An asparagine on a helix, offering its amide beside a stretch of hydrophobic side chains, is the most distinctive residue of this site. It belongs to the HD domain of a probable nicotinate-nucleotide adenylyltransferase/Ap4A hydrolase from Mycoplasma pneumoniae, the target of a nanobody. All structures and binding outcomes here come from computation, and none is measured.

Target: RMQHCLRVGQLAKTLAVANKLDGKTAYTAGAYHDLAKQLPQAQLEKLAKVAGVNDYPSWKVLHSYAGAYILKHWYGLNNSAVFSAIWNHTVPPQKMSQLDMIIYLADKLEPM

Starting nanobody: EVQLVESGGGLVQAGGSLRLSCVASGIISDGFILAWYRQPPGNERDWVATIFRTRTADADSVKGRFTVSRDNAKNTLYLQMNSLEPEDTATYYCWDFANRIWGQGTLVTVSS

Structure prediction before any mutation:
Amino acid sequence: RMQHCLRVGQLAKTLAVANKLDGKTAYTAGAYHDLAKQLPQAQLEKLAKVAGVNDYPSWKVLHSYAGAYILKHWYGLNNSAVFSAIWNHTVPPQKMSQLDMIIYLADKLEPM
Amino acid sequence: EVQLVESGGGLVQAGGSLRLSCVASGIISDGFILAWYRQPPGNERDWVATIFRTRTADADSVKGRFTVSRDNAKNTLYLQMNSLEPEDTATYYCWDFANRIWGQGTLVTVSS
């Protein structure tokens, strides 16, 4: 939901500033991390395929890839750190960037 | 400058428990993200668990078995490890995200 995303954005900003990272970038990534969460499975699968994702554990993680793709290519958000943080927030890589970790934690730590 | 010193590692039989400690030499802010990682023999360091204030997140591989905590009065981070398995054998490191500082590590060996 929209309110969850805004709370994650605010928590991500708080975490980032306290840990010597840019708060505005963290807010942006957190606020938009679930942008594509409400899309139907078929649409998520199409967007993931266009984004070059061919292997994934479940369709339920595809909104991370679709959301990053939509922000970059439909809304023109050209920030690679934001892209990475949203792309990786459901299936984190072994080596998370600093912003990846902030968004992953903000999403996991945000109370409902 | 903050330094981190881990302790509490050792040899334990499968099914057993250990509690690791990480003592900081300087004062660490309550807002700093502190984490445990582990490096199995011949592998890269893998994230284990993270704490921010009283909130925690952990890797799926240790969920339900490991608990991270902190004692601000003692400037110490803990990792309680229960139901240990041979696959938990690794050098365990604490990590201060804000200062990008690792401890020296403490070896945990779990025998079958």
């Amino acid at each position: 939901r929209m309110q969850h995303c805004l709370r994650v954005g605010q928590l991500a900003k708080t975490l980032a500033v306290a840990n010597k990272l840019d708060g505005k970038t963290a807010y942006t990534a957190g606020a938009y991390h679930d942008l594509a969460k409400q899309l139907p499975q078929a649409q998520l699968e199409k967007l993931a395929k266009v984004a070059g994702v061919n292997d994934y554990p479940s369709w339920k993680v595809l909104h991370s890839y679709a959301g990053a793709y939509i922000l970059k290519h439909w809304y023109g958000l050209n920030n690679s750190a934001v892209f990475s943080a949203i792309w990786n927030h459901t299936v984190p890589p072994q080596k998370m960037s600093q912003l990846d970790m902030i968004i992953y934690l903000a999403d996991k730590l945000e109370p409902m | 400058e903050v330094q981190l010193v881990e302790s509490g590692g050792g040899l334990v039989q499968a099914g057993g428990s250990l509690r690791l400690s990480c003592v900081a030499s300087g004062i660490i802010s309550d807002g700093f993200i502190l984490a445990w990682y582990r490096q199995p023999p011949g592998n890269e360091r893998d994230w284990v668990a993270t704490i921010f204030r009283t909130r925690t997140a952990d890797a799926d591989s240790v969920k339900g078995r490991f608990t991270v905590s902190r004692d601000n009065a003692k400037n110490t981070l803990y990792l309680q490890m229960n139901s240990l398995e041979p696959e938990d054998t690794a050098t365990y490191y604490c990590w201060d995200f804000a200062n990008r500082i690792w401890g020296q590590g403490t070896l945990v060996t779990v025998s079958s």

Numbering runs sequentially along each chain rather than following an antibody scheme. The asparagine is target N19, near L15 and facing CDR1. Target Q98, M101, I102, Y104, L105, K108 and L109 form a further helical surface, met by CDR2, CDR3 and the framework. Substitutions are always in the nanobody, and each variant is compared with the incumbent, the best design so far.

What happens with F32W+I33V+R55N, spanning CDR1 and CDR2?

Result: The variant is expected to reduce affinity. In the incumbent, I33 rests against target L15, N19 and L105, R55 lies on target L109, and F32 only grazes the site. Valine and asparagine offer less reach, but the variant cannot be placed reliably, leaving the cause open.

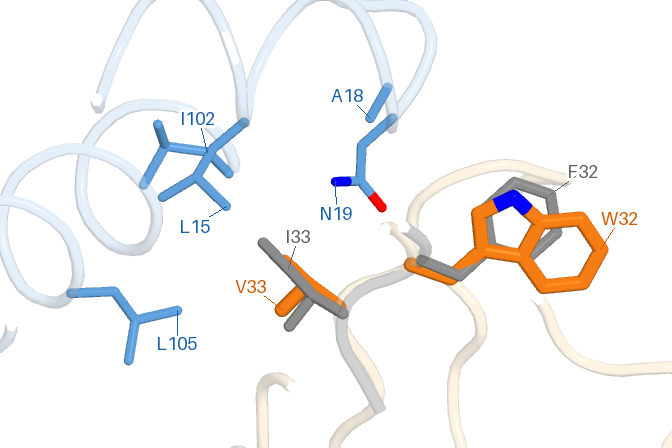
I33V and F32W near target L15, N19 and L105, with old side chains gray, new ones orange and target residues blue. These views use one predicted model apiece and draw its polar contacts as dashes; some don't hold up in repeat predictions, and the text doesn't count them.

How does CDR3 take F97Y+A98V+N99F?

Result: Affinity is expected to drop sharply. F97 normally nestles among target N19, L21, Q98, M101 and I102, A98 touches target N19, and N99 hydrogen-bonds to target K20. No dependable pose emerges. A hydroxyl in largely hydrophobic surroundings, added bulk and a lost polar partner are all plausible costs.

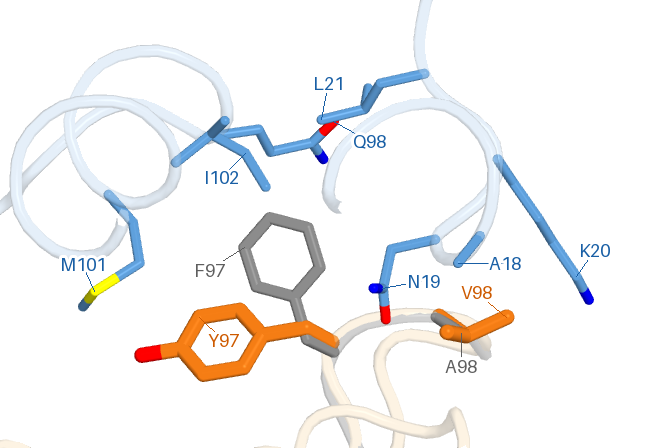
F97Y and A98V laid onto the incumbent's pose, near target N19, L21 and M101.

What about I33Q+T56M+A98S, which alters all three loops?

Result: These substitutions are expected to reduce affinity. Polar groups replace I33 and A98, both of which lean on target N19, while T56 only brushes target L109. Glutamine may suit the nearby leucines poorly, though the binding mode is too uncertain to tell.

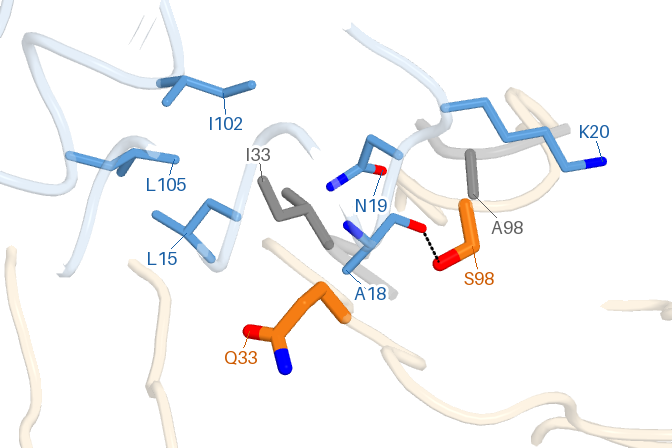
I33Q and A98S beside target L15, N19 and L105.

Where does R55Q+A57S+A98L lead?

Result: Reduced affinity is the prediction. The incumbent sets R55 against target L109, A57 against target K108 and A98 against target N19. The variant makes those side chains shorter, more polar and bulkier, respectively, and has no trustworthy pose to show which change matters.

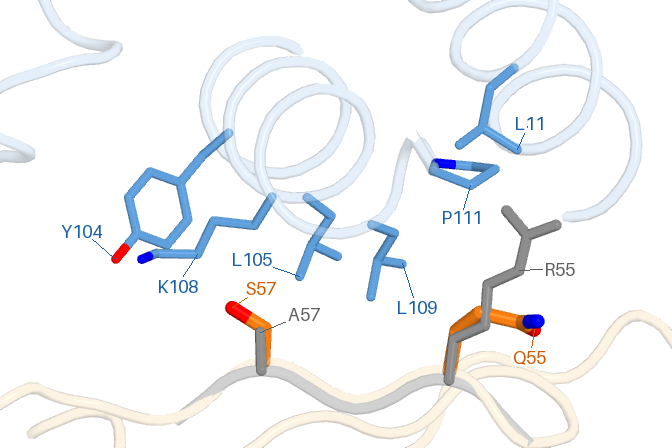
R55Q and A57S overlaid on the incumbent's pose, near target K108 and L109.

What do two rings in CDR1, G31H+I33F, do?

Result: The pair is expected to weaken binding. G31 and I33 both hydrogen-bond to target N19 through their backbones. The new residues have the same backbone groups, but their rings might shift the loop; the modelled placement is too doubtful to confirm this.

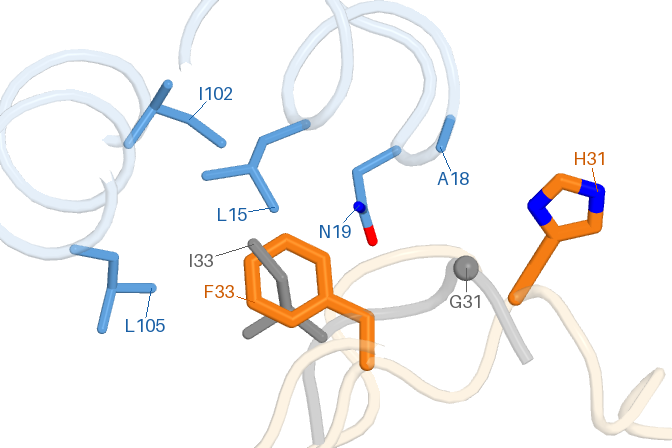
I33F and G31H placed on the incumbent's pose, around target L15, N19 and L105.

How does I33S+F52P+F97L fare?

Result: A large reduction in affinity is expected, with no convincing pose. The hydrophobic side chains at 33, 52 and 97 all shrink, and between them they cover target L15, M101, I102, L105 and L109. Proline may also distort CDR2.

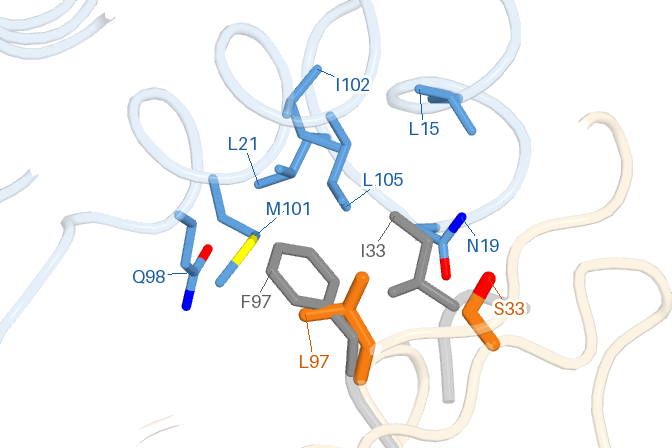
F97L and I33S superimposed on the incumbent's pose, among target L15, N19, M101 and I102.

What does I33T do alone?

Result: This substitution is expected to reduce affinity. Threonine keeps isoleucine's branching but is shorter and carries a hydroxyl. Although its pose is unresolved, the change is isolated, suggesting that target L15 and L105 favor a fuller hydrocarbon partner.

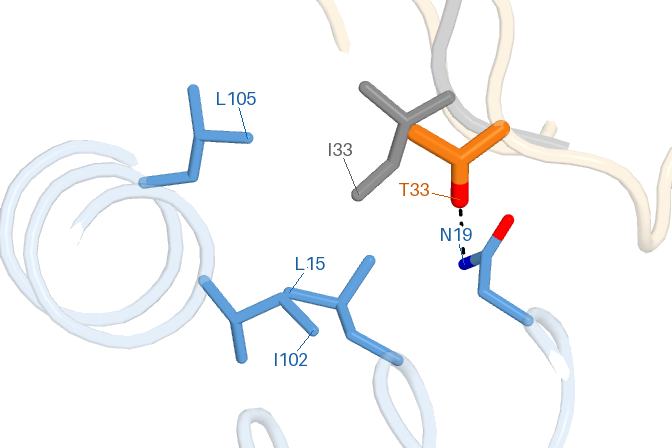
I33T next to target L15, N19, I102 and L105.

And I33A, at the same position?

Result: Alanine, too, is expected to lower affinity, and yields no reliable pose. It adds no polar group, so polarity alone cannot explain both single substitutions. The likelier common cause is lost filling between target L15, N19 and L105.

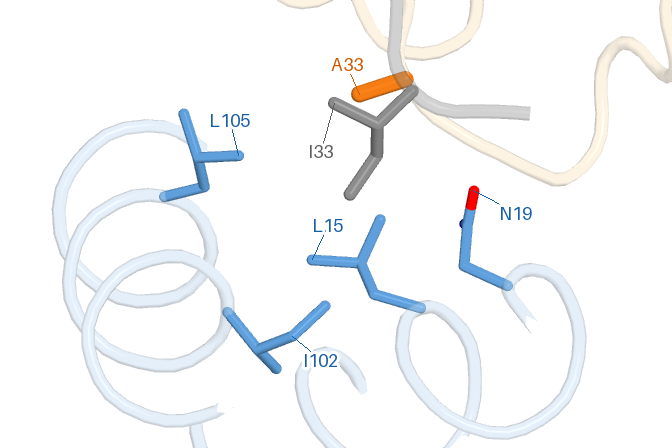
I33A set into the incumbent's pose, beside target L15, N19 and L105.

What comes of G31P+R55Y+F97L?

Result: The combination is expected to reduce affinity. Proline constrains the backbone where G31 meets target N19, tyrosine replaces R55 over target L109, and leucine removes the ring beside target M101 and I102. The placement is uncertain, and these effects cannot be separated.

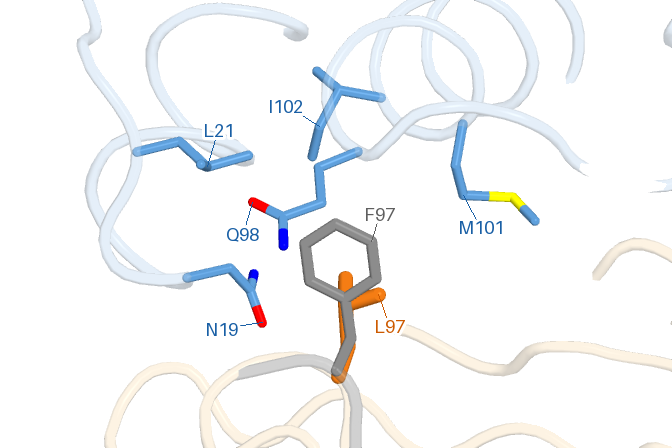
F97L mapped onto the incumbent's pose, near target N19, L21, M101 and I102.

How does the site respond to T50I+A57V+F97M?

Result: The variant is expected to enhance affinity and becomes the incumbent. I50 adds target M101 to threonine's contact with L105, and V57 reaches target Y104 and L105 as well as K108. M97 gives up target L21 but holds N19, Q98, M101 and I102.

Elsewhere, nanobody Y37 and W95 close on target M101, and W95 also meets target Q98, while nanobody W47 leaves M101 and F52 leaves target L109. Larger aliphatic groups in CDR2 and a flexible methionine plausibly fit this hydrophobic face better, though the credit belongs to the set.

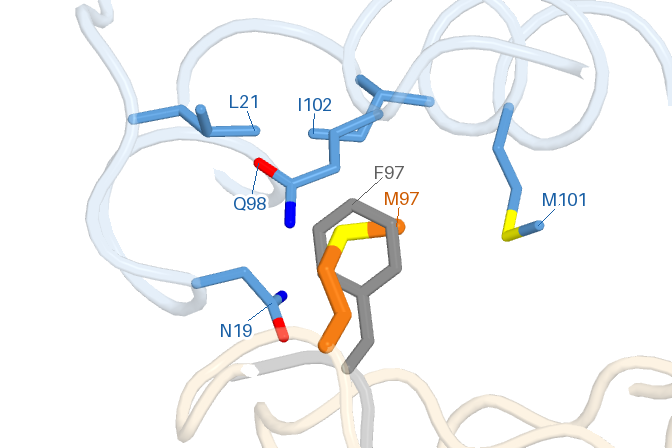
F97M among target N19, L21, Q98, M101 and I102.

What follows from N99H in CDR3?

Result: Histidine is expected to reduce affinity. N99 hydrogen-bonds to target K20, whereas H99 scarcely reaches it. Both are polar, so the amide's size and geometry probably matter.

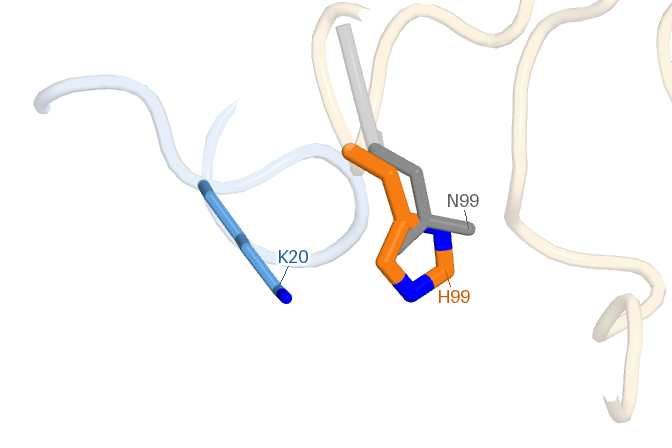
N99H beside target K20.

What is the effect of G31N+I50A?

Result: The prediction is lower affinity. N31 preserves the backbone bond to target N19, but A50 loses target L105 and retains only M101. Nanobody W47 returns to M101 as Y37 and W95 withdraw, and R100 loses its bond to target N19's backbone. Looser hydrophobic packing is a reasonable, though not isolated, explanation.

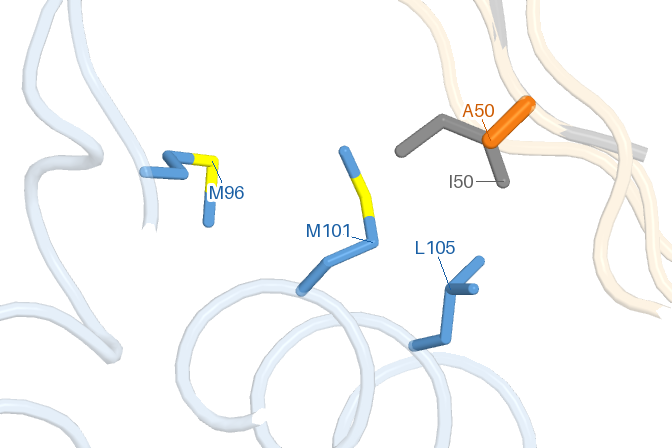
I50A near target M96, M101 and L105.

How does I50T+R100N compare?

Result: Affinity is expected to stay about the same, and the incumbent remains. T50 keeps target M101 but loses L105. R100 hydrogen-bonds to target Q98 and the backbones of N19 and K20, whereas N100 only skims Q98. New contacts may compensate: nanobody W47 meets target M101, A98 meets target K20, and M97's backbone bonds to target Q98.

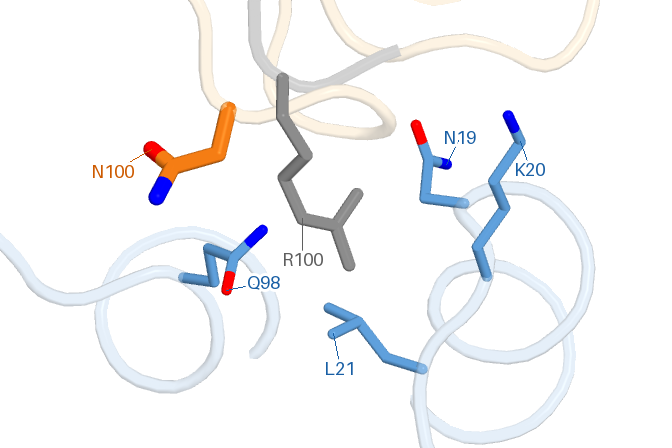
R100N near target N19, K20 and Q98.

What do we get from I33H+A98S+R100Y?

Result: This variant is expected to reduce affinity greatly, and no credible pose is found. It puts a polar ring in place of I33 by target L15 and L105, adds a hydroxyl by target N19, and removes R100's hydrogen-bonding head. Any of these could contribute.

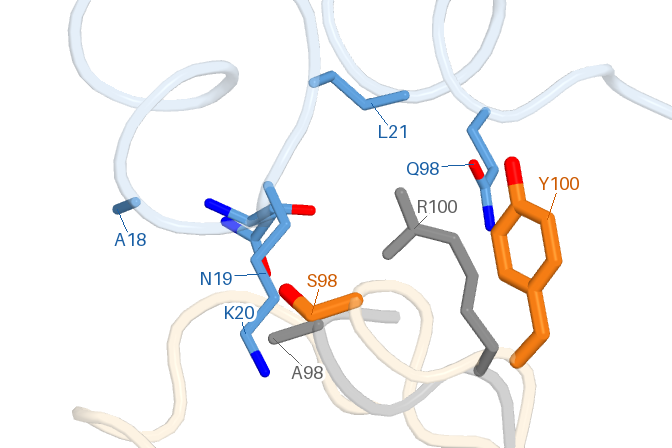
R100Y and A98S laid over the incumbent's pose, near target N19, K20 and Q98.

What if the only change is R100G?

Result: Weaker binding is expected. Glycine makes no lasting contact where arginine engages target N19, K20 and Q98, and a new bond from M97's backbone to Q98 apparently falls short. Since the asparagine variant holds level without arginine's bonds, glycine's added flexibility may also be a cost.

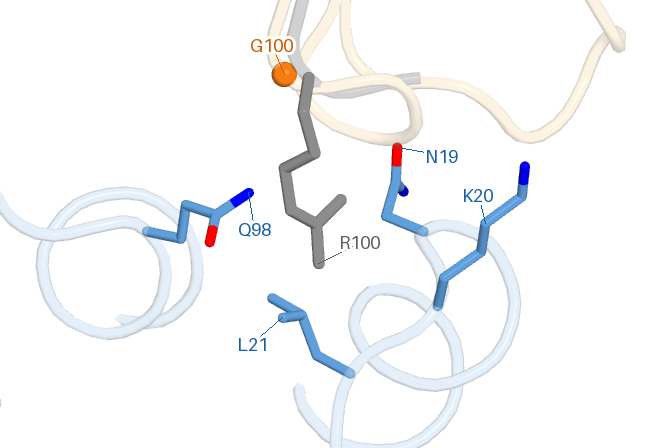
R100G beside target N19, K20 and Q98.

What does CDR1 make of G31R+F32Y?

Result: Enhanced affinity is expected, making this the incumbent. The local contacts do not explain it: R31 keeps the backbone bond to target N19, and Y32, like F32, only grazes target A18 and N19. Farther off, nanobody F52 gains target L105 and L109 while W47 loses target Y104, so the binder may sit a little differently.

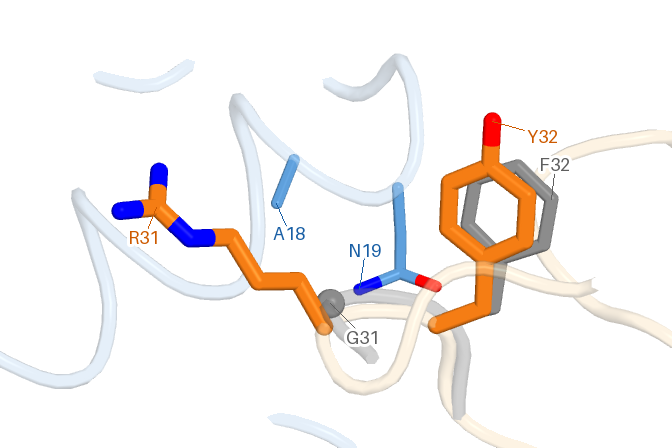
G31R and F32Y alongside target A18 and N19.

How does R31Q+F52L+R100Y turn out?

Result: Predicted affinity falls steeply. Q31 retains the backbone bond to target N19. L52 still touches target L15 and L109 but loses L105, and Y100 lies against target Q98 without arginine's hydrogen bonds. Thinner hydrophobic cover and lost polar contacts may add up.

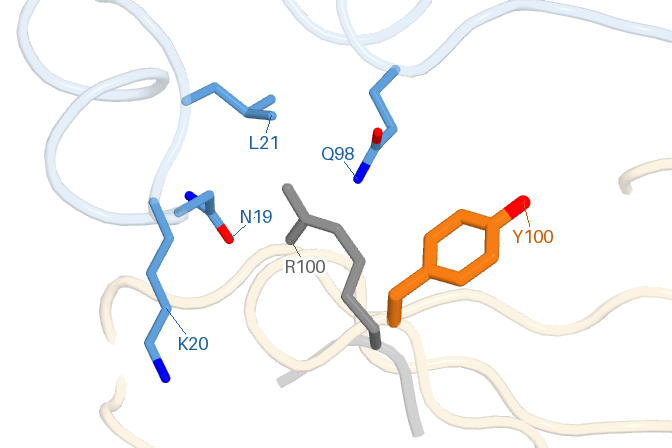
R100Y near target N19, K20 and Q98.

What about R31G+V57A+M97L, which restores two starting residues?

Result: It is expected to reduce affinity substantially. G31 and A57 keep their predecessors' partners, but L97 loses target M101 and I102, retaining N19 and Q98. Nanobody W95 also leaves target Q98, while A98 gains target K20. Leucine may lack the reach of methionine or phenylalanine, consistent with the other L97 variants, though it is never tested alone.

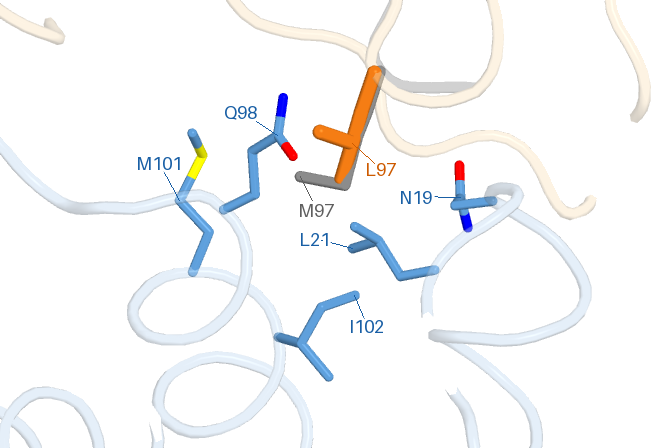
M97L facing target N19, Q98, M101 and I102.

What does D58Y do in CDR2?

Result: The substitution is expected to enhance affinity and is carried forward. Neither aspartate nor tyrosine touches the target consistently, but nanobody I33 gains target I102. Removing a charge or reshaping CDR2 could act indirectly; the contacts do not settle how.

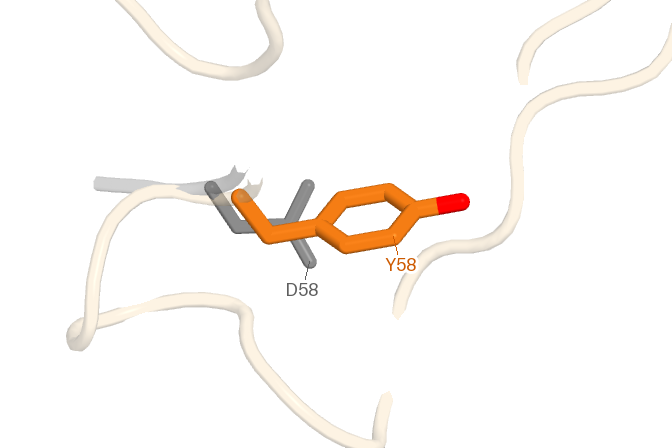
D58Y, with no target residue close enough to be drawn.

The best design overall is this last incumbent, carrying G31R+F32Y+T50I+A57V+D58Y+F97M. Its interface is confidently modelled, and it is expected to enhance affinity greatly over the start.

Final nanobody: EVQLVESGGGLVQAGGSLRLSCVASGIISDRYILAWYRQPPGNERDWVAIIFRTRTVYADSVKGRFTVSRDNAKNTLYLQMNSLEPEDTATYYCWDMANRIWGQGTLVTVSS

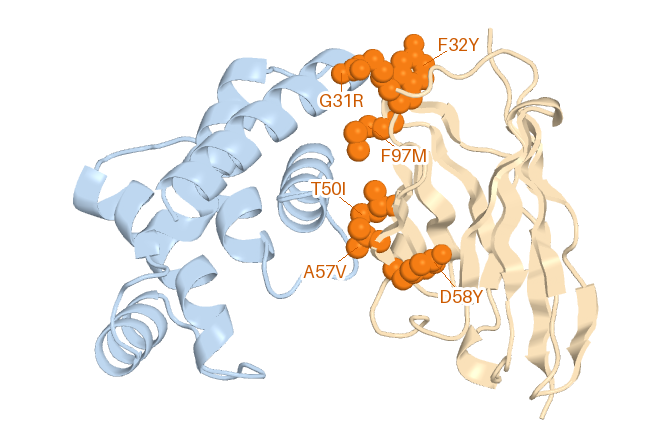
The whole final complex, with the target pale blue, the nanobody pale orange and side chains that differ from the start as orange spheres.

So what does this target want? The predictions favor a hydrophobic core edged with hydrogen bonds. Nanobody positions 31 and 33 present their backbones to target N19, and I33 fills the space by target L15, I102 and L105. M97 reaches target M101 and I102, with Y37, I50 and W95 also surrounding M101. F52 spreads its ring over target L15, L105 and L109, V57 meets target Y104 and K108, and framework W47 covers Y104 and the target loop around Q94.

At the edge, the predictions favor asparagine at 99 for target K20 and arginine at 100 for target Q98 and nearby backbone, although asparagine at 100 holds level alongside I50T. R31 with Y32, and Y58, are favored for less direct reasons.

They disfavor alanine or threonine at 33, histidine at 99 and glycine at 100, each tested alone. Leucine at 52 or 97, alanine at 50 and tyrosine at 100 also look best avoided, on the weaker evidence of combined substitutions.